# Antibody Loops Against a TriTu Family Immunity Protein

The target is a TriTu family immunity protein from Capnocytophaga.

Target sequence: MNTLSMIDVEPFIKEVLEKKIPEENIRSFGEHNQGIVVDFETETHLKRFTVWRDYLRCDYEALCIATDELSVYESEEFDNVEQLIGIFDRFYHNVSPSS

Starting antibody Fv, numbered sequentially along each chain: VH: QVQLKESGPGLVAPSQSLSITCTVSGFSLTNNAVHWVRQPPGKGLEWLGIIARRGNKDYDSALMSRLSISKDNSKSQVFLKMNSLQSTDTAMYYCASKDYFSFYGLNYWGQGTLVTVSA VL: DVLMTQTPLSLPVSLGDQASISCRSSQIPTNPVDELALEWYLQKPGQSPKLLIYKVSNRFSGVPDRFSGSGSGTDFTLKISGVEAEDLGVYYCFQYIKGTGTFGGGTQLEIK

Predicted complex (target, then binder):
Amino acid sequence: MNTLSMIDVEPFIKEVLEKKIPEENIRSFGEHNQGIVVDFETETHLKRFTVWRDYLRCDYEALCIATDELSVYESEEFDNVEQLIGIFDRFYHNVSPSS
Amino acid sequence: QVQLKESGPGLVAPSQSLSITCTVSGFSLTNNAVHWVRQPPGKGLEWLGIIARRGNKDYDSALMSRLSISKDNSKSQVFLKMNSLQSTDTAMYYCASKDYFSFYGLNYWGQGTLVTVSA
Amino acid sequence: DVLMTQTPLSLPVSLGDQASISCRSSQIPTNPVDELALEWYLQKPGQSPKLLIYKVSNRFSGVPDRFSGSGSGTDFTLKISGVEAEDLGVYYCFQYIKGTGTFGGGTQLEIK
Repeated sequence: MNTLSMIDVEPFIKEVLEKKIPEENIRSFGEHNQGIVVDFETETHLKRFTVWRDYLRCDYEALCIATDELSVYESEEFDNVEQLIGIFDRFYHNVSPSS
Repeated sequence: QVQLKESGPGLVAPSQSLSITCTVSGFSLTNNAVHWVRQPPGKGLEWLGIIARRGNKDYDSALMSRLSISKDNSKSQVFLKMNSLQSTDTAMYYCASKDYFSFYGLNYWGQGTLVTVSA
Repeated sequence: DVLMTQTPLSLPVSLGDQASISCRSSQIPTNPVDELALEWYLQKPGQSPKLLIYKVSNRFSGVPDRFSGSGSGTDFTLKISGVEAEDLGVYYCFQYIKGTGTFGGGTQLEIK
């Protein structure tokens, strides 16, 4: 069980993600049963980034505002906070993951 | 509480035009797309079209020459127009929408308005 | 044009039975995310449709655990474990991708 390491760094993760998103574009930022979820808006997309506390995994999804269609849905595992922040940065800038 | 309500003419003669208004409350049309769906009596659901939150529109390909969807954000109204009505256009007409961030499915539906096309 | 084929068209069951409804899309996904644009709806007699399942397998809020969705590519399944009387009605699959929405033809679930 890896909850200790995530519990200790979760406030830092929240702070980092919140600072990367303009405040006016954050639509909700909170906890779900097993981690963190942030919903935010860019000029072109509605986005959701979910960090699962117990599985060291994140899910990210985007909806195209112009068409109202799902445009991205991915799930990635991470080993450390640096990798998690990198995943978020690619998602925020619409960079496709390595596949 | 989110509500959608369709209002239409009830009975319409063939070859005439249909106009239906979907009035929404509990959310803003600048934040939410609206779909139109119909159901002929005793038959299945048929998707007609969408107007996205920024005004982009798409229609069912078979009906697109006869359909027009528009909206007035300030009045919270979405409009469906259909020309050259035939008896096969008799149906219950629904408007439907999604939660802003909850899901990618249509979780809000109006109760529908019956339109009968009869000679 | 996209065609969504549902089987069976009518499904008589006894209460407590497992029910299984299939949906096949004629559209081969060109984008992996399009495989996830599959929803299930229930329309009870005299009512508007209600969302049951979104993104293939996710239950909408308030939907009982006896409902489960699965599938990939073009083939999708809705299962109901332990059918109850309140489950009566017509089930529809639905896709909205590339500017087009398409419902399946419907499956009527009825109690024997």

All structures and binding changes here come from a model's assessment of each variant, not from measurement.

## The CDR3 loops and their neighbours

What happens with light-chain Tyr96→Arg, in CDR-L3? Prediction: binding is improved. The tyrosine packs against target Glu69 and hydrogen-bonds to the Thr67 backbone. Arginine does both, also bonds to the Asp68 backbone, and forms a salt bridge with Glu69. A positive charge appears to suit this acidic stretch, and the mutant becomes the running best.

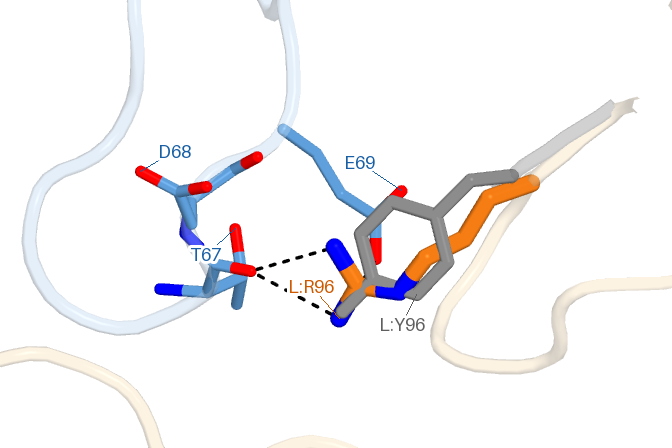
Light-chain Tyr96→Arg beside target Thr67, Asp68 and Glu69, with the old side chain gray, the new one orange and the target's residues blue. Each close-up shows one of several predicted models, with close polar atoms joined by dashes; only those that persist from model to model count as bonds in the text.

What about heavy-chain Ala52→Glu in CDR-H2, with heavy-chain Tyr100→Trp in CDR-H3? Prediction: a large loss, with no reliable placement on the target. In the running best, Ala52 grazes target Ile65 and Ala66, and Tyr100 hydrogen-bonds to target Arg27. Glutamate may crowd its site, and tryptophan lacks tyrosine's hydroxyl, so either could be responsible.

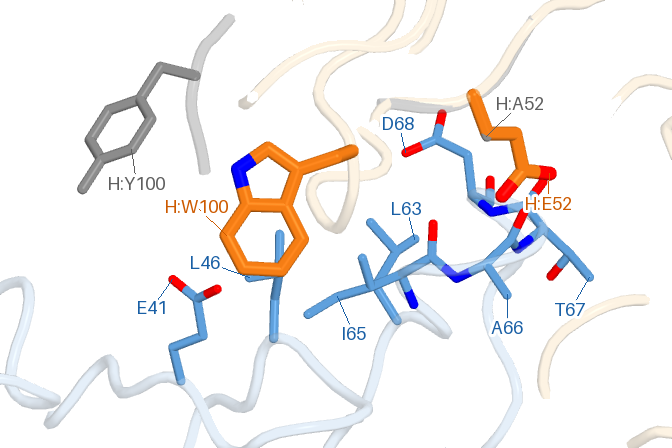
Heavy-chain Tyr100→Trp and Ala52→Glu, laid onto the earlier pose near target Glu41, Leu46, Ile65 and Ala66.

How does heavy-chain Phe101→Arg fare alongside light-chain Arg96→His? Prediction: the mutant ranks lower. The phenylalanine's packing against target Arg27, Asp39, Phe40 and Leu46 gives way to a backbone hydrogen bond with Arg48. Histidine still packs against and hydrogen-bonds to target Glu69, but the salt bridge goes. Heavy-chain Arg53 also ends up near the like-charged target Arg27. Together these changes seem to outweigh new contacts at target Asp68.

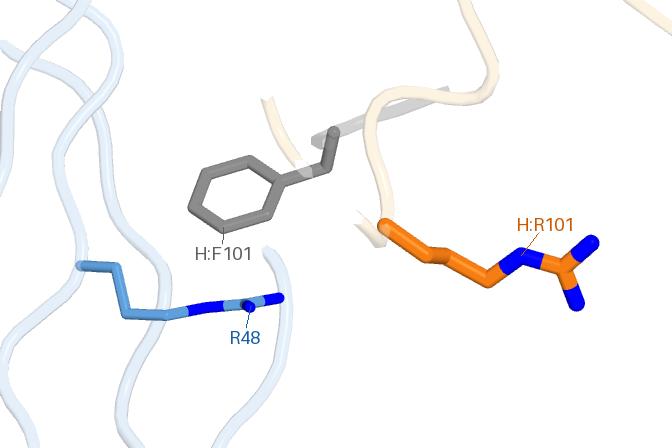
Heavy-chain Phe101→Arg near target Arg48, with the old binder laid onto the new pose.

Do heavy-chain Ser102→Asn and Phe103→Trp, neighbours in CDR-H3, make a difference? Prediction: binding is essentially unchanged. Position 102 has no lasting contact either way. Tryptophan covers much the same patch as phenylalanine, target Lys47, Arg48 and Glu61 through Leu63, while trading Leu70 for Leu46. The patch seems to accept either ring, and the running best stays.

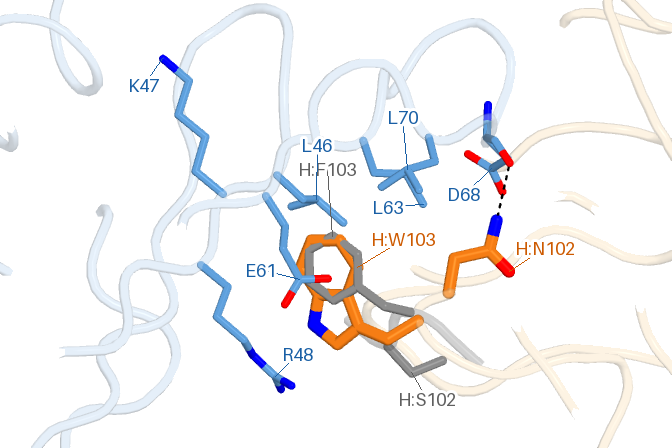
Heavy-chain Phe103→Trp and Ser102→Asn, with target Leu46, Lys47, Arg48, Glu61, Leu63 and Leu70.

What if light-chain Val33→Ile, in CDR-L1, accompanies light-chain Arg96→Tyr? Prediction: binding is greatly reduced, and the model finds no dependable pose. Valine lies against target Leu70, Ser71 and Val72, where a longer side chain might fit poorly. Tyrosine cannot form the salt bridge with target Glu69, but the starting design docks with tyrosine here, so that reversal alone is an unlikely explanation.

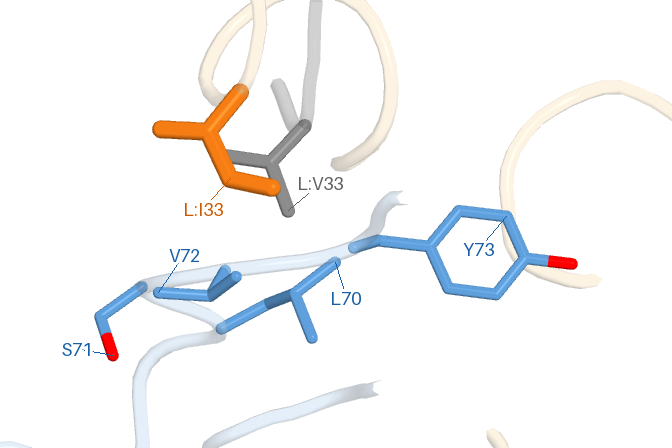
Light-chain Val33→Ile beside target Leu70, Ser71, Val72 and Tyr73.

What comes of heavy-chain Phe103→Ile with light-chain Lys55→Pro, in CDR-L2? Prediction: this mutant ranks far lower, its position on the target uncertain. Isoleucine replaces a broadly packed ring, while proline removes a salt bridge to target Glu61 and constrains the backbone. Both original residues touch Glu61, so the pair may undermine the same region.

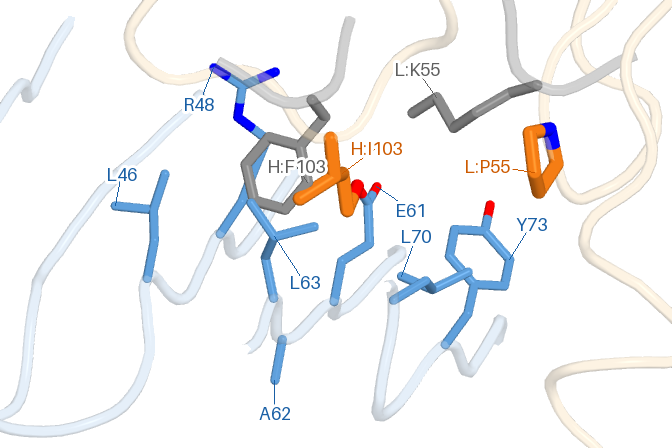
Heavy-chain Phe103→Ile and light-chain Lys55→Pro near target Arg48, Glu61, Leu63 and Tyr73.

## The rim of the interface

What is the effect of heavy-chain Asn31→Asp in CDR-H1, with light-chain Pro32→Lys in CDR-L1? Prediction: a gain, and both substitutions enter the running best. Neither original residue holds a steady contact, nor does the aspartate. Lysine brushes target Tyr73 and Glu74. Attraction to the glutamate or a freer loop could help, but such light contact explains little.

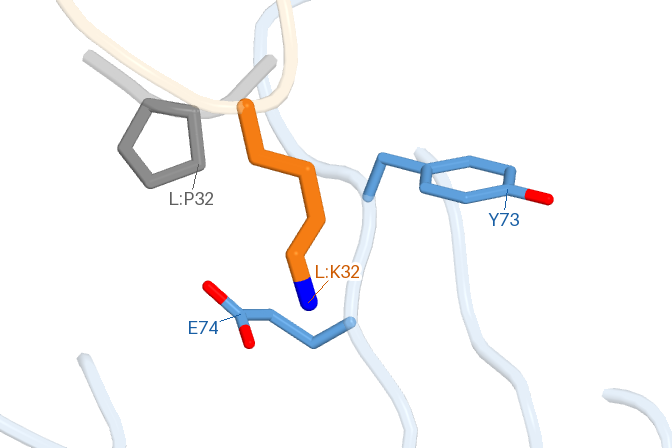
Light-chain Pro32→Lys beside target Tyr73 and Glu74.

How does light-chain Gly99→Arg, in CDR-L3, compare? Prediction: it ranks about level and is not kept. The backbone hydrogen bond to target Glu69 persists, and arginine adds packing against Thr67 and Glu69 without forming a salt bridge. The useful contact here seems to be the backbone's.

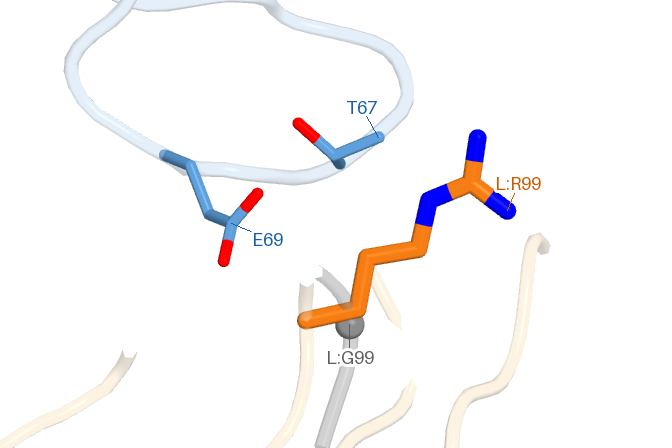
Light-chain Gly99→Arg beside target Thr67 and Glu69.

## CDR-H2 and the surrounding contacts

What do heavy-chain Ile50→Leu and Ala52→Ser do together? Prediction: the mutant binds more weakly. Isoleucine grazes target Thr67 and Asp68, whereas leucine grazes only Thr67. Serine, like alanine, just reaches target Ile65 and Ala66. Heavy-chain His35 and Lys98 actually gain hydrogen bonds to target Asp68, so the contacts do not account for the result.

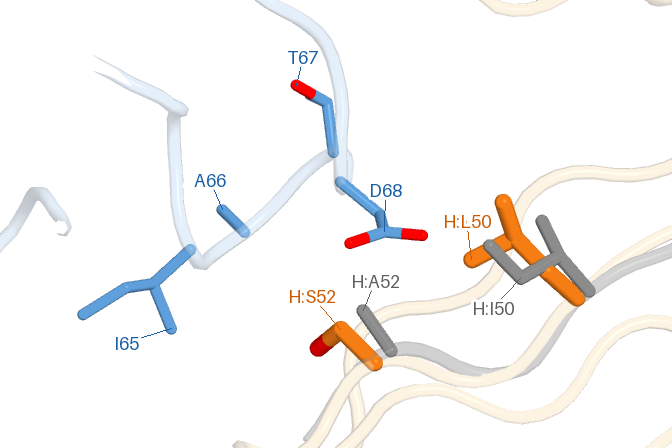
Heavy-chain Ala52→Ser and Ile50→Leu along target Ile65, Ala66, Thr67 and Asp68.

And heavy-chain Ala52→Ser paired with heavy-chain Tyr104→His, in CDR-H3? Prediction: the pair strengthens binding and is carried forward. This time serine hydrogen-bonds to the backbone of target Ala66, which alanine's side chain cannot do. Position 104 has no stable contact just before or after the substitution. The new bond may help, but serine's effect evidently depends on its company, and histidine could act indirectly.

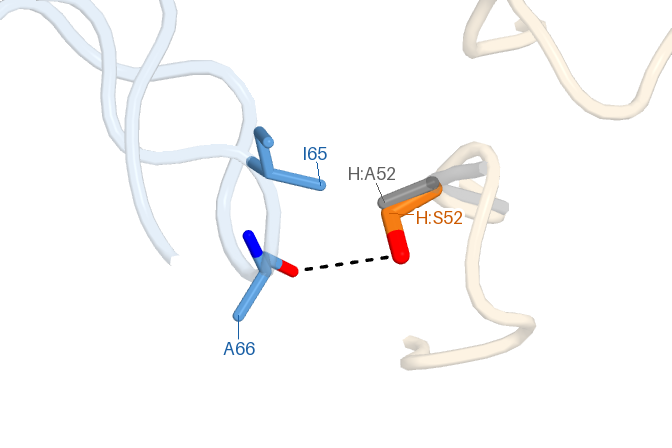
Heavy-chain Ala52→Ser beside target Ile65 and Ala66.

Where do heavy-chain Phe101→Tyr and light-chain Leu36→Phe, in CDR-L1, leave the design? Prediction: binding is reduced. Tyrosine keeps the ring's packing and adds hydrogen bonds to the backbone of target Phe40 and Lys47. At light-chain position 36, both side chains rest on target Tyr73. However, heavy-chain Tyr100 stops packing on target Arg27, and light-chain Lys32 leaves Tyr73. The larger side chains may be displacing their neighbours.

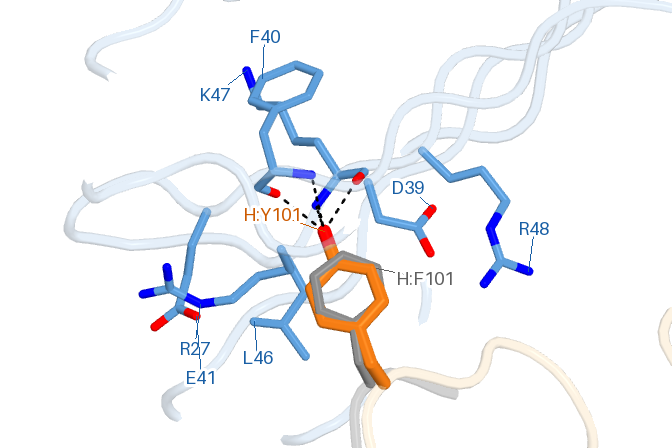
Heavy-chain Phe101→Tyr among target Arg27, Asp39, Phe40, Leu46 and Lys47.

What follows from heavy-chain Ile50→Leu with heavy-chain Asn56→Asp, both in CDR-H2? Prediction: the mutant ranks higher and becomes the running best. Leucine lightly touches target Ala66 as well as Thr67 and Asp68, and aspartate packs on Ala66 as asparagine does. Heavy-chain Ser52 exchanges its hydrogen bond for packing on Ala66, heavy-chain His35 bonds to target Asp68, and heavy-chain Phe101 reaches target Glu41.

Leu50 and Ser52, a predicted loss as a pair earlier, now sit together in the running best. The surrounding residues probably decide how well they fit.

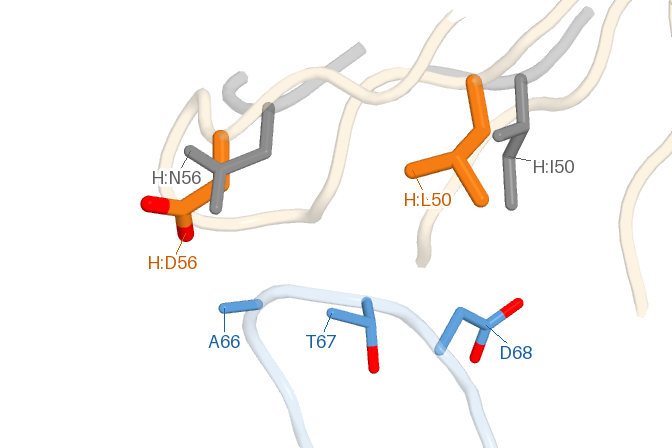
Heavy-chain Ile50→Leu and Asn56→Asp near target Ala66, Thr67 and Asp68.

## Around the target's Asp68 to Tyr73 stretch

What happens when heavy-chain Lys98→Gly, in CDR-H3, joins light-chain Val33→Phe? Prediction: binding is greatly weakened, and no credible complex emerges. Glycine removes the salt bridge to target Asp68 and may loosen the loop. Phenylalanine puts a bulky ring where valine meets target Leu70, Ser71 and Val72. This mutant cannot separate the two effects.

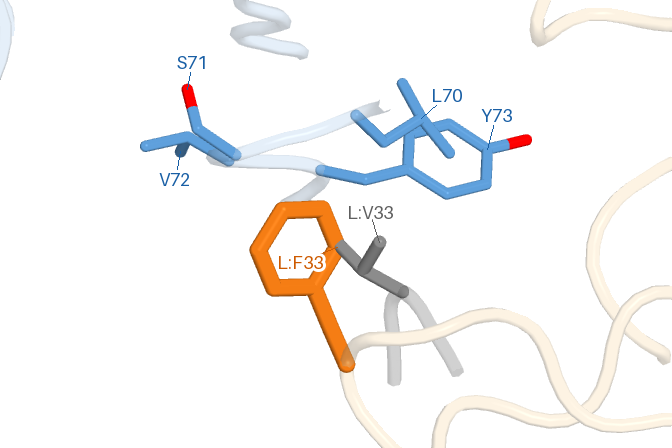
Light-chain Val33→Phe against target Leu70, Ser71, Val72 and Tyr73.

How do heavy-chain Leu50→Phe and Asp56→Ser perform? Prediction: a loss. Phenylalanine packs against target Thr67 and Asp68, which leucine only skims, and serine replaces aspartate's packing with a hydrogen bond to the target's Ala66 backbone. These contacts look favorable and leave the result unexplained, though the ring might strain the antibody's own packing.

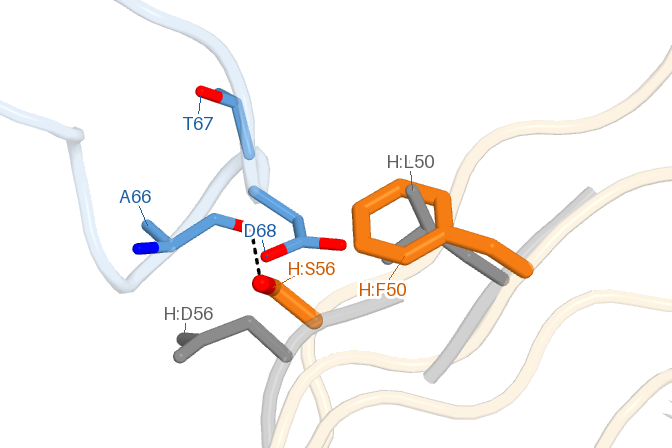
Heavy-chain Leu50→Phe and Asp56→Ser near target Ala66, Thr67 and Asp68.

What about heavy-chain Asp58→Asn, in CDR-H2, with heavy-chain Lys98→Arg? Prediction: no appreciable change, so neither is kept. Asparagine removes a negative charge near target Glu69 and packs on Thr67. Arginine preserves the salt bridge to target Asp68 and adds packing on Leu63, while light-chain Arg96 bonds to the Asp68 backbone. Either basic residue seems to serve at heavy-chain position 98.

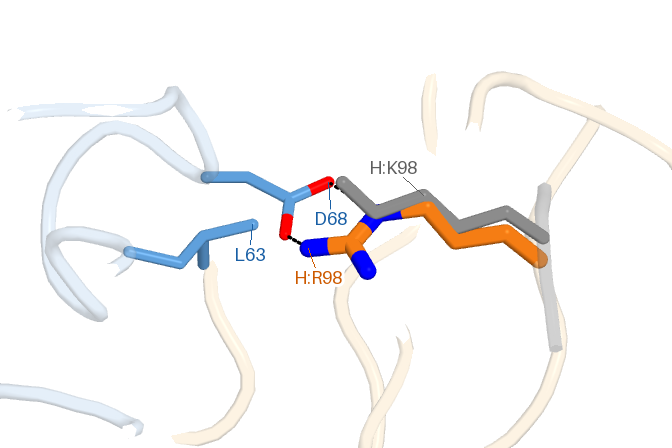
Heavy-chain Lys98→Arg beside target Leu63 and Asp68.

How does light-chain Val33→Phe fare with light-chain Ile97→Tyr, in CDR-L3? Prediction: the mutant ranks lower. Position 97 only grazes target Glu69 with either residue. The ring at position 33 keeps target Ser71 and Val72 but trades Leu70 for Tyr73, perhaps a poorer fit, even though light-chain Lys32 now packs on target Glu74. Since the complex holds with Phe33 here, heavy-chain Lys98→Gly probably contributed to the earlier collapse.

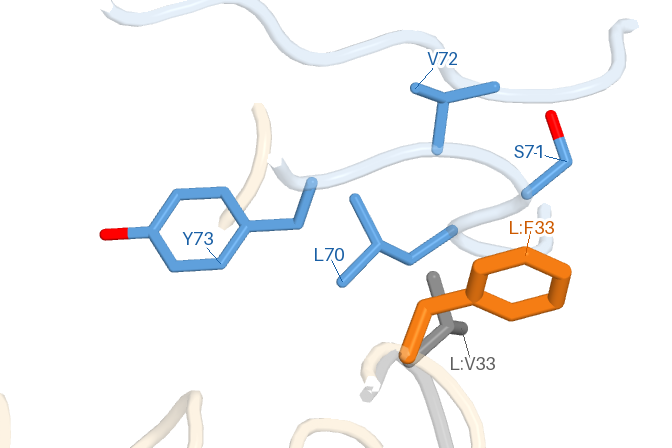
Light-chain Val33→Phe beside target Leu70, Ser71, Val72 and Tyr73.

## The whole interface

The best design overall carries heavy-chain Asn31→Asp, Ile50→Leu, Ala52→Ser, Asn56→Asp and Tyr104→His, with light-chain Pro32→Lys and Tyr96→Arg. It ranks far higher than the start, and its predicted interface is confident.

Final sequence: VH: QVQLKESGPGLVAPSQSLSITCTVSGFSLTDNAVHWVRQPPGKGLEWLGLISRRGDKDYDSALMSRLSISKDNSKSQVFLKMNSLQSTDTAMYYCASKDYFSFHGLNYWGQGTLVTVSA VL: DVLMTQTPLSLPVSLGDQASISCRSSQIPTNKVDELALEWYLQKPGQSPKLLIYKVSNRFSGVPDRFSGSGSGTDFTLKISGVEAEDLGVYYCFQRIKGTGTFGGGTQLEIK

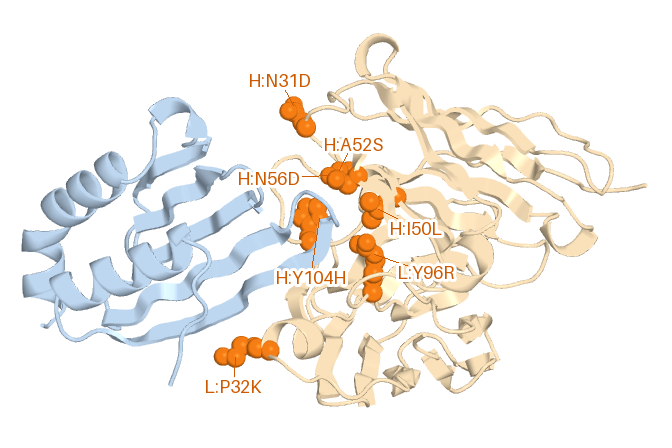
The final complex, with the target pale blue, the binder pale orange and the side chains that differ from the start as orange spheres.

The predictions favor positive charges facing the target's acidic residues: light-chain Arg96 at Glu69, lysine or arginine at heavy-chain position 98 for Asp68, and light-chain Lys55 at Glu61. Arg96 has the clearest support, since its predicted gain comes from a single substitution.

They also favor aromatic side chains in CDR-H3. Heavy-chain Tyr100 hydrogen-bonds to target Arg27 and Glu41, Phe101 spreads from Arg27 to Leu46 and Lys47, and phenylalanine or tryptophan at position 103 covers the patch around Arg48 and Leu63. Heavy-chain Arg53 and Arg54, never varied, hold the region around target Glu41, Glu43 and Ile65.

Elsewhere, modest side chains are preferred: heavy-chain Leu50, Ser52 and Asp56 together around target Ala66, and light-chain Val33 and Leu36 along target Leu70 to Tyr73. The predictions discourage adding bulk at these sites, removing the salt bridges or giving up the CDR-H3 rings, although that evidence comes from paired substitutions. An added contact is no assurance of a predicted gain, so each substitution is best judged together with its neighbours.